Editing a minibinder against a putative actin-depolymerizing factor

The target was putative actin-depolymerizing factor 11 from Mesangiospermae: MVLHDDCKLTFLELKERRTFRSIVYKIEDNMQVIVEKHHYKKMHGEREQSYEEFANSLPADECRYAILDIEFVPGERKICFIAWSPSTAKMRKKMIYSSTKDRFKRELDGIQVEFHATDLTDISLDAIRRRIN

The starting design was a minibinder of 94 residues: SLLRMIRRLRRRVARYRSRSREVQRILDELLPVVERVERATETEEQQRLVVEGFHVALKLLDLEQRGELSPADAAILQAVVQALVNISASFFNQ

In silico complex, binder last:
Amino acid sequence: MVLHDDCKLTFLELKERRTFRSIVYKIEDNMQVIVEKHHYKKMHGEREQSYEEFANSLPADECRYAILDIEFVPGERKICFIAWSPSTAKMRKKMIYSSTKDRFKRELDGIQVEFHATDLTDISLDAIRRRIN
Amino acid sequence: SLLRMIRRLRRRVARYRSRSREVQRILDELLPVVERVERATETEEQQRLVVEGFHVALKLLDLEQRGELSPADAAILQAVVQALVNISASFFNQ
């Protein structure tokens, strides 16, 4: 596993400056982990709209890692790690993402809650709220 | 529930017999890895051993991609991969 420099830098910007609401990571065929995309924290963003933007960015049939900065109670933000592993993803990809997960997480200091998701119901706003509270 | 998943995988691998010597050799390599996961007391050791299990399972996937697995061997591969994924997911702090 090799991390592109952007992986830690983008995470730190989310964690320290709260510039981003979410980050989506992808493992490329050469085993390098990259930042595929990120979503800015919206000035007037409703939680539902910001979440939908993030959720729609997850492919239905491919694995990803993601970070989500979520704050249901003012002042109580949580940094969530999501292992996105849809049942229709290729078996080789599921194995690669599962075996790489712990080493990748160790590079991202400050993750507070972790999810394993095979579809969006595993990480709905209600599911996340129940886990955090 | 983690221990139950590990034991189920161990039993499934231990009971299965392939008509392919190459597949059986790979499963014979996998079995002691799963047994070590079952005995491990530290989470970091369990995580490392599960990764070793994935590396062994990749050998079966290579055969499957070359069309060298019977339907029964392919079913055991799918079961092994899904079990290892589920075990790995249970290391998440809930």

The site centered on a helical stretch of the target, where hydrophobic Met91, Met95 and Ile96 lay among Ser98, Ser99 and the charged Arg92, Lys94, Lys101 and Asp102. Nearby were a strand carrying Glu114, Phe115 and His116, and the helical residue Arg131. The binder faced this surface with its helices 3 and 4. All structures and changes in binding described here were computed, not measured. Each mutant was compared with the baseline, meaning the best design up to that point.

1. I76D replaced an isoleucine on binder helix 4 that had no steady contact with the target. In its presence, predicted binding appeared greatly diminished, and the baseline stood. The mutant could not be placed reliably on the target, so contacts offered no explanation. Aspartate is charged and a poor helix former, and it may have disturbed the binder's own fold.

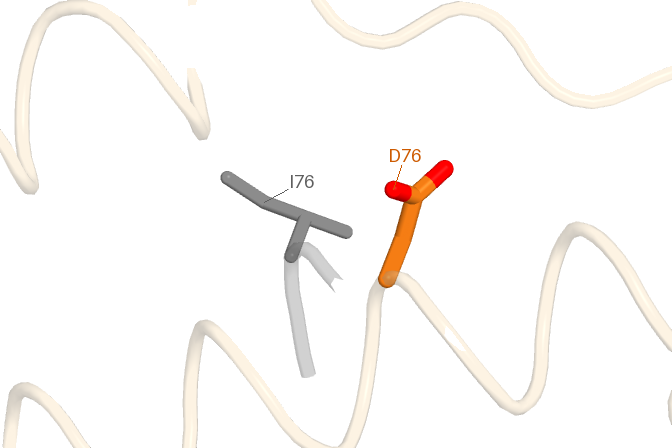
The I76D edit, with the old side chain gray and the new one orange; target residues, blue in other close-ups, are too distant to be drawn. Here and below, any dashes link polar atoms that lie close in one sampled model; the text follows the consensus of the predictions, so the two can differ.

2. V85Y, on helix 4, replaced a valine that only grazed the target's Lys94, Ser98 and His116. Honestly, this mutant looked like a large step backward in the prediction, and it was dropped. No convincing bound arrangement emerged. The tyrosine ring was probably too large for the space around the valine.

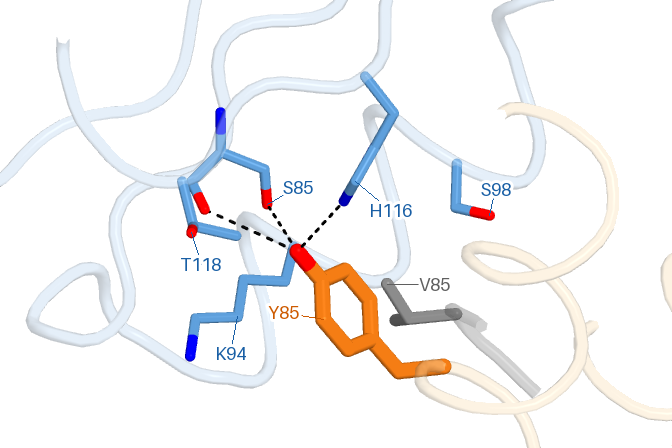
The V85Y edit, with target residues Ser85, Lys94, Ser98, His116 and Thr118.

3. Q47K changed a helix 3 glutamine that lay against the target's Asp102 and hydrogen-bonded to it. Under this edit, modelled binding was essentially unaffected, so the baseline stayed. The lysine formed a salt bridge with Asp102, and binder Glu44 gained one with target Arg106. However, the lysine also approached the target's Lys105, where repulsion may have offset these gains.

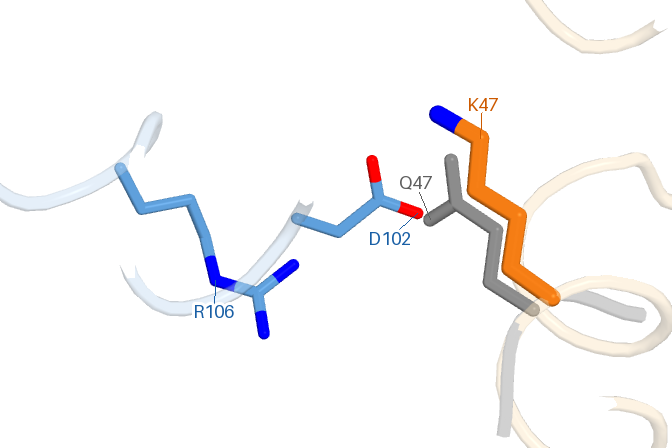
The Q47K edit, with target residues Asp102 and Arg106.

4. V51S, D62R and V81F came together. On helix 3, Val51 had touched target Ser99 and Asp62 had formed a salt bridge with target Arg92; on helix 4, Val81 had rested on target Met91 and Met95. With these edits present, predicted binding appeared sharply diminished, and none was kept. No reliable complex was obtained. Lost packing at 51, charge repulsion at 62 and crowding at 81 were all plausible causes, but could not be separated.

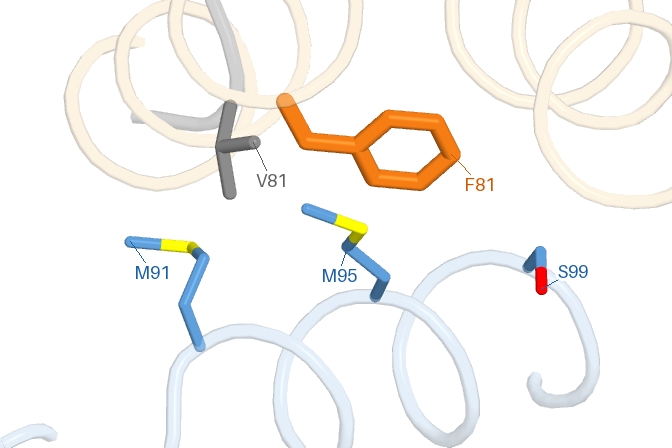
The V81F edit, with target residues Met91, Met95 and Ser99.

5. L61S replaced a helix 3 leucine that leaned on the target's Met91 and Arg92. This mutant looked like an improvement in predicted binding and became the baseline. Ser61 hydrogen-bonded to Arg92, and binder Gln65 now packed against that arginine, although binder Gln47 lost its hydrogen bond to target Asp102. A small polar side chain probably suited the arginine's surroundings better than a bulky hydrophobic one.

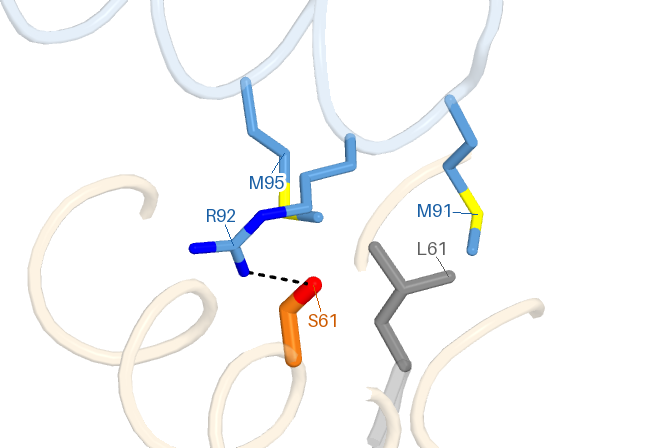
The L61S edit, with target residues Met91, Arg92 and Met95.

6. F54M and L58F on helix 3 were combined with F92N on helix 4. In the baseline, Phe54 touched target Met95 and Ser98, Leu58 touched target Met95 and Ile96, and Phe92 touched target Glu114 and His116. Under these edits, computed binding was better, and all three were carried forward. Met54 additionally reached target Ser99, Phe58 reached target Arg92, and Asn92 hydrogen-bonded to target Lys101 and Glu114. Either the repacking or the polar contacts could have helped, and no single edit could be credited.

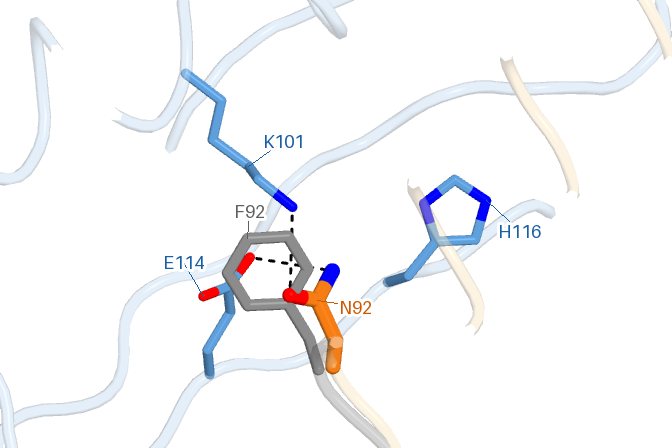
The F92N edit, with the old binder laid onto the new pose beside target residues Lys101, Glu114 and His116.

7. N92K replaced the binder asparagine that had just formed hydrogen bonds to target Lys101 and Glu114. In the presence of lysine, predicted binding appeared diminished, and asparagine stayed. Lys92 made no lasting contact with the target, even with the oppositely charged Glu114. Its long, flexible chain may have fitted poorly, or been repelled by target Lys101 and Arg131.

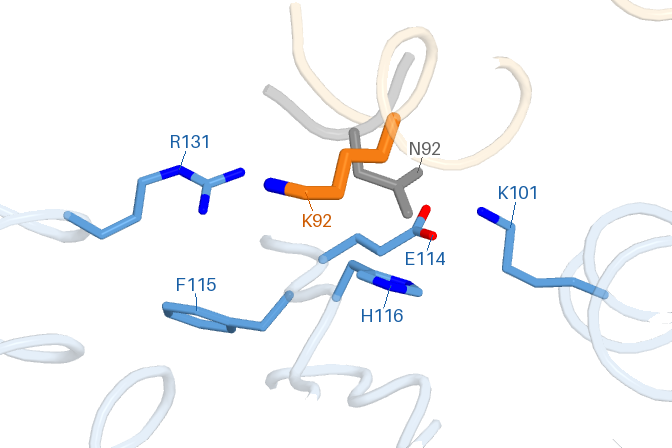
The N92K edit, with target residues Lys101, Glu114, Phe115, His116 and Arg131.

8. M54I changed the helix 3 methionine lying across the target's Met95, Ser98 and Ser99. The mutant looked like a step forward in the prediction and became the baseline. Ile54 touched Met95 and Ser99, while binder Ser61 gained a contact with Met95. A shorter side chain may have let the two helices settle together more comfortably.

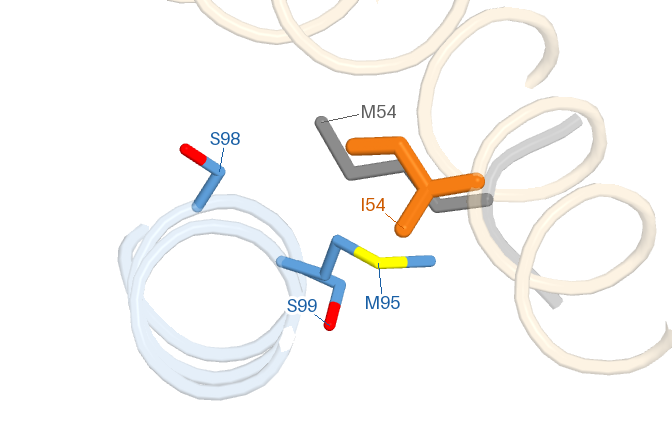
The M54I edit, with target residues Met95, Ser98 and Ser99.

9. F58Y added a hydroxyl to the helix 3 ring that covered target Arg92, Met95 and Ile96. Under F58Y, expected binding was about the same, and phenylalanine was retained. Tyr58 kept those contacts and hydrogen-bonded to Arg92, but binder Asn92 lost its hydrogen bond to target Glu114, and binder Ser61 slipped off Met95. The gains and losses may have cancelled.

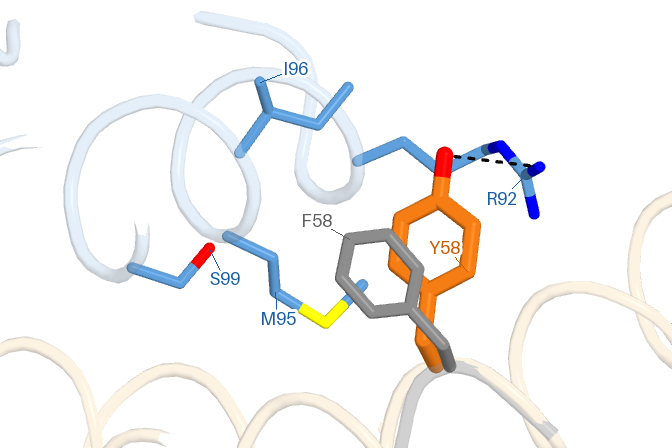
The F58Y edit, with target residues Arg92, Met95, Ile96 and Ser99.

10. N92A trimmed the helix 4 asparagine, which at this stage touched and hydrogen-bonded to target Glu114 and made a backbone hydrogen bond to target Arg131. With alanine present, modelled binding appeared enhanced, and the edit was kept. Ala92 simply rested against Glu114, so the contacts did not explain the gain. Alanine favors a helix far more than asparagine does and costs less to remove from water, which may have outweighed the lost bonds.

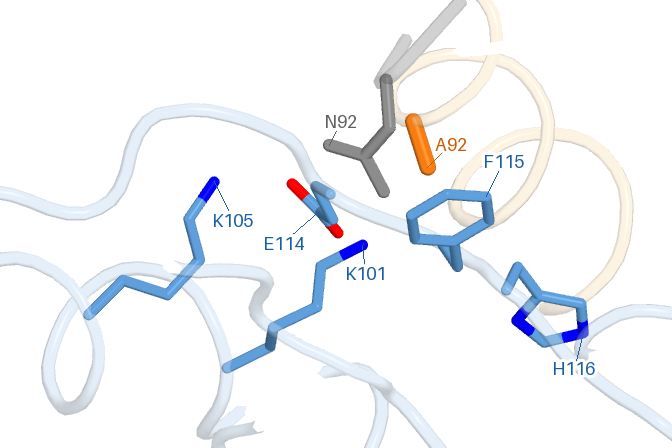
The N92A edit, with target residues Lys101, Lys105, Glu114, Phe115 and His116.

11. V81W replaced the helix 4 valine seated against the target's Met91 and Met95. Frankly, the mutant looked like a major setback for predicted binding, and it was discarded. It had no dependable placement on the target. Tryptophan probably overfilled the space beside the methionines, a reading consistent with the earlier mutant containing V81F.

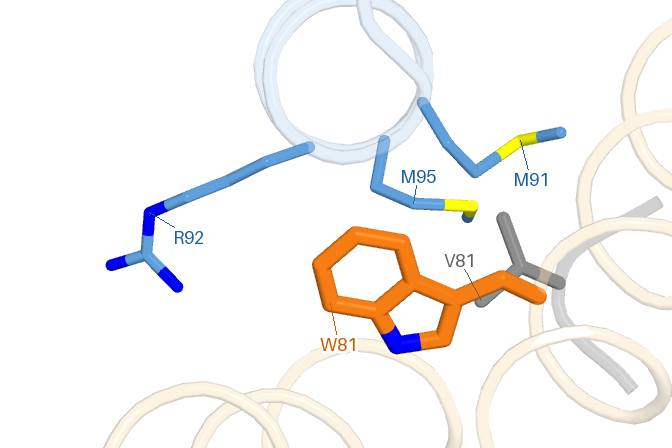
The V81W edit, with target residues Met91, Arg92 and Met95.

12. T43S removed a methyl group from a helix 3 threonine that made no persistent target contact. Under this edit, computed binding was practically unaffected, and the baseline was unchanged. The serine did not engage the target either, so this mild change probably lay too far from the interface to matter.

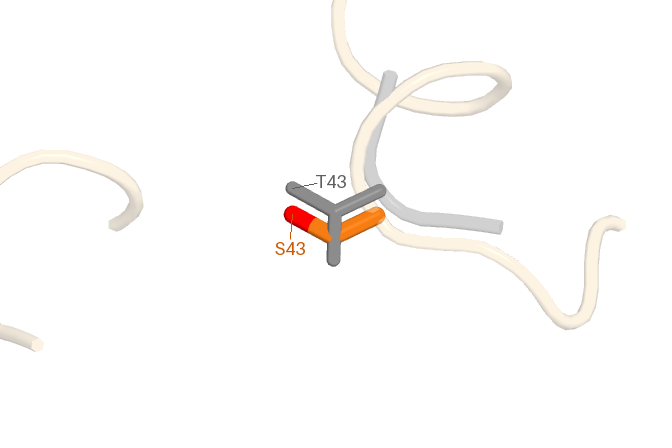
The T43S edit, with no target residue near enough to be drawn.

13. S61I replaced the helix 3 serine that hydrogen-bonded to target Arg92 and touched target Met95. In its presence, predicted binding appeared greatly diminished, so serine stayed. Ile61 packed against target Met91, Arg92 and Met95, but the hydrogen bond was gone, as was the packing of binder Gln65 on Arg92. Together with the earlier leucine, this suggested that hydrophobic bulk here disturbed the arrangement around the arginine.

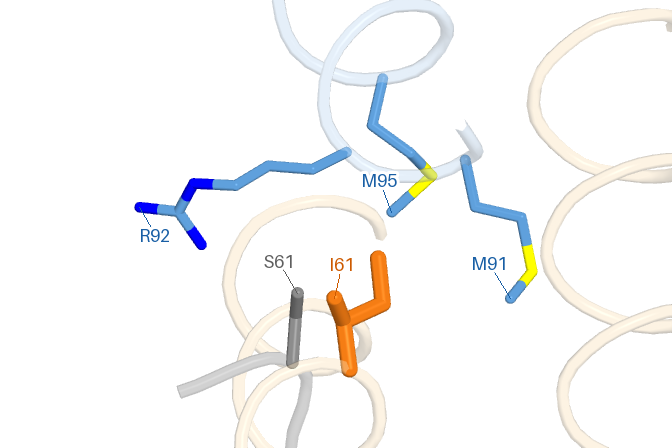
The S61I edit, with target residues Met91, Arg92 and Met95.

14. V51L on helix 3 came with L77V and Q78G on helix 4. Val51 had touched target Ser99, while Leu77 had rested on target Met91 and Gln78 had only brushed it. This mutant looked like a large step backward in the prediction and was set aside. The new residues kept much the same contacts, but binder Ile54 lost target Ser98 and Ser99, and binder Ser61 lost target Met95. The larger leucine may have propped helix 3 away, or valine and glycine may have weakened helix 4; no edit was tested alone.

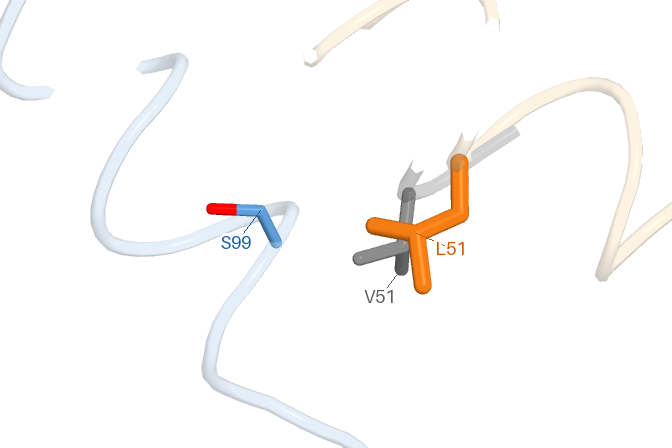
The V51L edit, with target residue Ser99.

15. Q47K on helix 3 was joined by V81G and N93Y on helix 4. Gln47 had grazed target Asp102, Val81 had packed against target Met91 and Met95, and Asn93 had hydrogen-bonded to target Arg131. Under these edits, predicted binding was better, and all three entered the baseline. Tyr93 lay against Arg131 and hydrogen-bonded to the backbone of target His116, while Lys47 and Gly81 made only glancing contacts. Binder Ala57 reached Met95 and binder Gln82 engaged target Met91 and Lys94, though some packing by binder Phe58, Ser61 and Leu77 was lost. Tyrosine may have anchored the helix end while glycine allowed a closer approach, but neither effect was isolated.

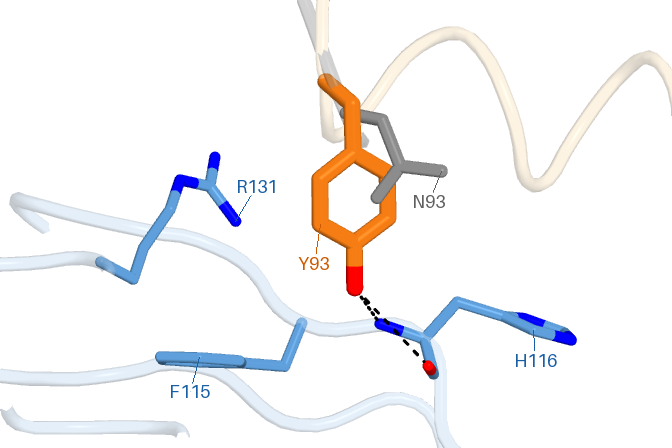
The N93Y edit, with target residues Phe115, His116 and Arg131.

16. I54L and F58L on helix 3 were combined with Q78S on helix 4. Ile54 had touched target Met95, Ser98 and Ser99, Phe58 had touched target Met95 and Ile96, and Gln78 had skimmed target Met91. In their presence, modelled binding appeared largely unaffected, and the baseline held. Both leucines preserved the old contacts, and Leu58 also reached target Arg92. This patch seemed to accept more than one hydrophobic shape.

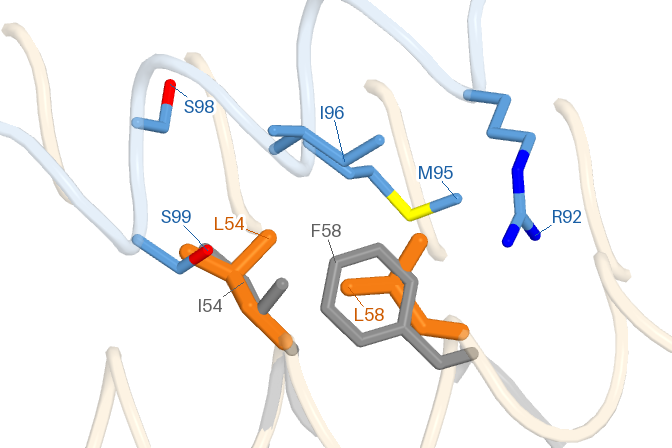
The F58L and I54L edits, with target residues Arg92, Met95, Ile96, Ser98 and Ser99.

17. I54S replaced the helix 3 isoleucine that spanned target Met95, Ser98 and Ser99. Honestly, the mutant looked like a wash in predicted binding, and isoleucine remained. Ser54 hardly reached Met95 and Ser99, but binder Gln65, Gln78 and Ser88 gained contacts with target Arg92, Met91 and Ser98, respectively. These may have compensated, and hydrophobic bulk at position 54 appeared dispensable.

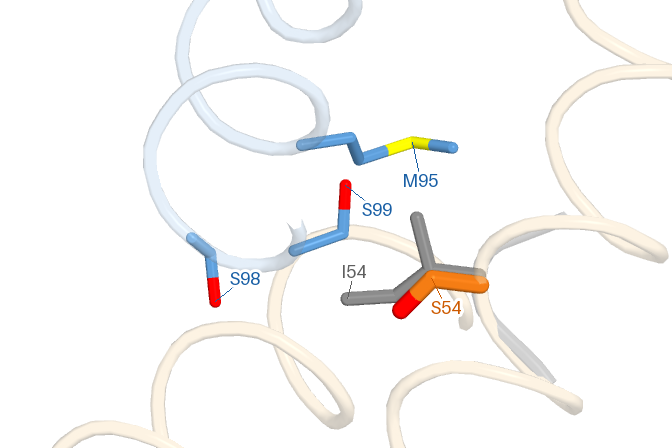
The I54S edit, with target residues Met95, Ser98 and Ser99.

The best design overall was mutant 15: SLLRMIRRLRRRVARYRSRSREVQRILDELLPVVERVERATETEEQKRLVVEGIHVAFKLSDLEQRGELSPADAAILQAVGQALVNISASFAYQ

Relative to the start, it carried Q47K, F54I, L58F, L61S, V81G, F92A and N93Y. Its predicted binding was far better, and its interface was modelled with confidence.

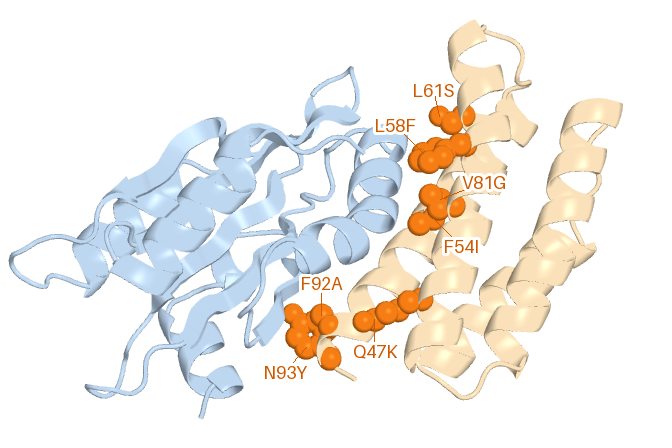
The whole final complex, with the target pale blue, the binder pale orange and the side chains that differ from the start as orange spheres.

Against this target, the predictions favored a hydrophobic center with polar partners around it. On binder helix 3, Val51, Ile54, Ala57 and Phe58 covered the target surface from Met95 to Ser99. Position 58 accepted phenylalanine or tyrosine, and leucine in a combined mutant, while position 54 did better with isoleucine than methionine and tolerated serine. Beside the target's Arg92, the favored binder arrangement was a small hydrogen-bonding serine at 61, accompanied by the Asp62 salt bridge and packing from Gln65.

On binder helix 4, Gln82 and Val85 together met target Met91, Lys94 and Met95, while Ala89 and Ala92 lay against the target's strand. The predictions preferred alanine at 92 to asparagine, and asparagine to lysine. Glycine at 81 and tyrosine at 93 were favored only as part of a group of edits. The clearest things to avoid were large aromatic side chains at binder positions 81 and 85, hydrophobic bulk at 61, and aspartate in place of Ile76, even though that residue had no steady contact with the target.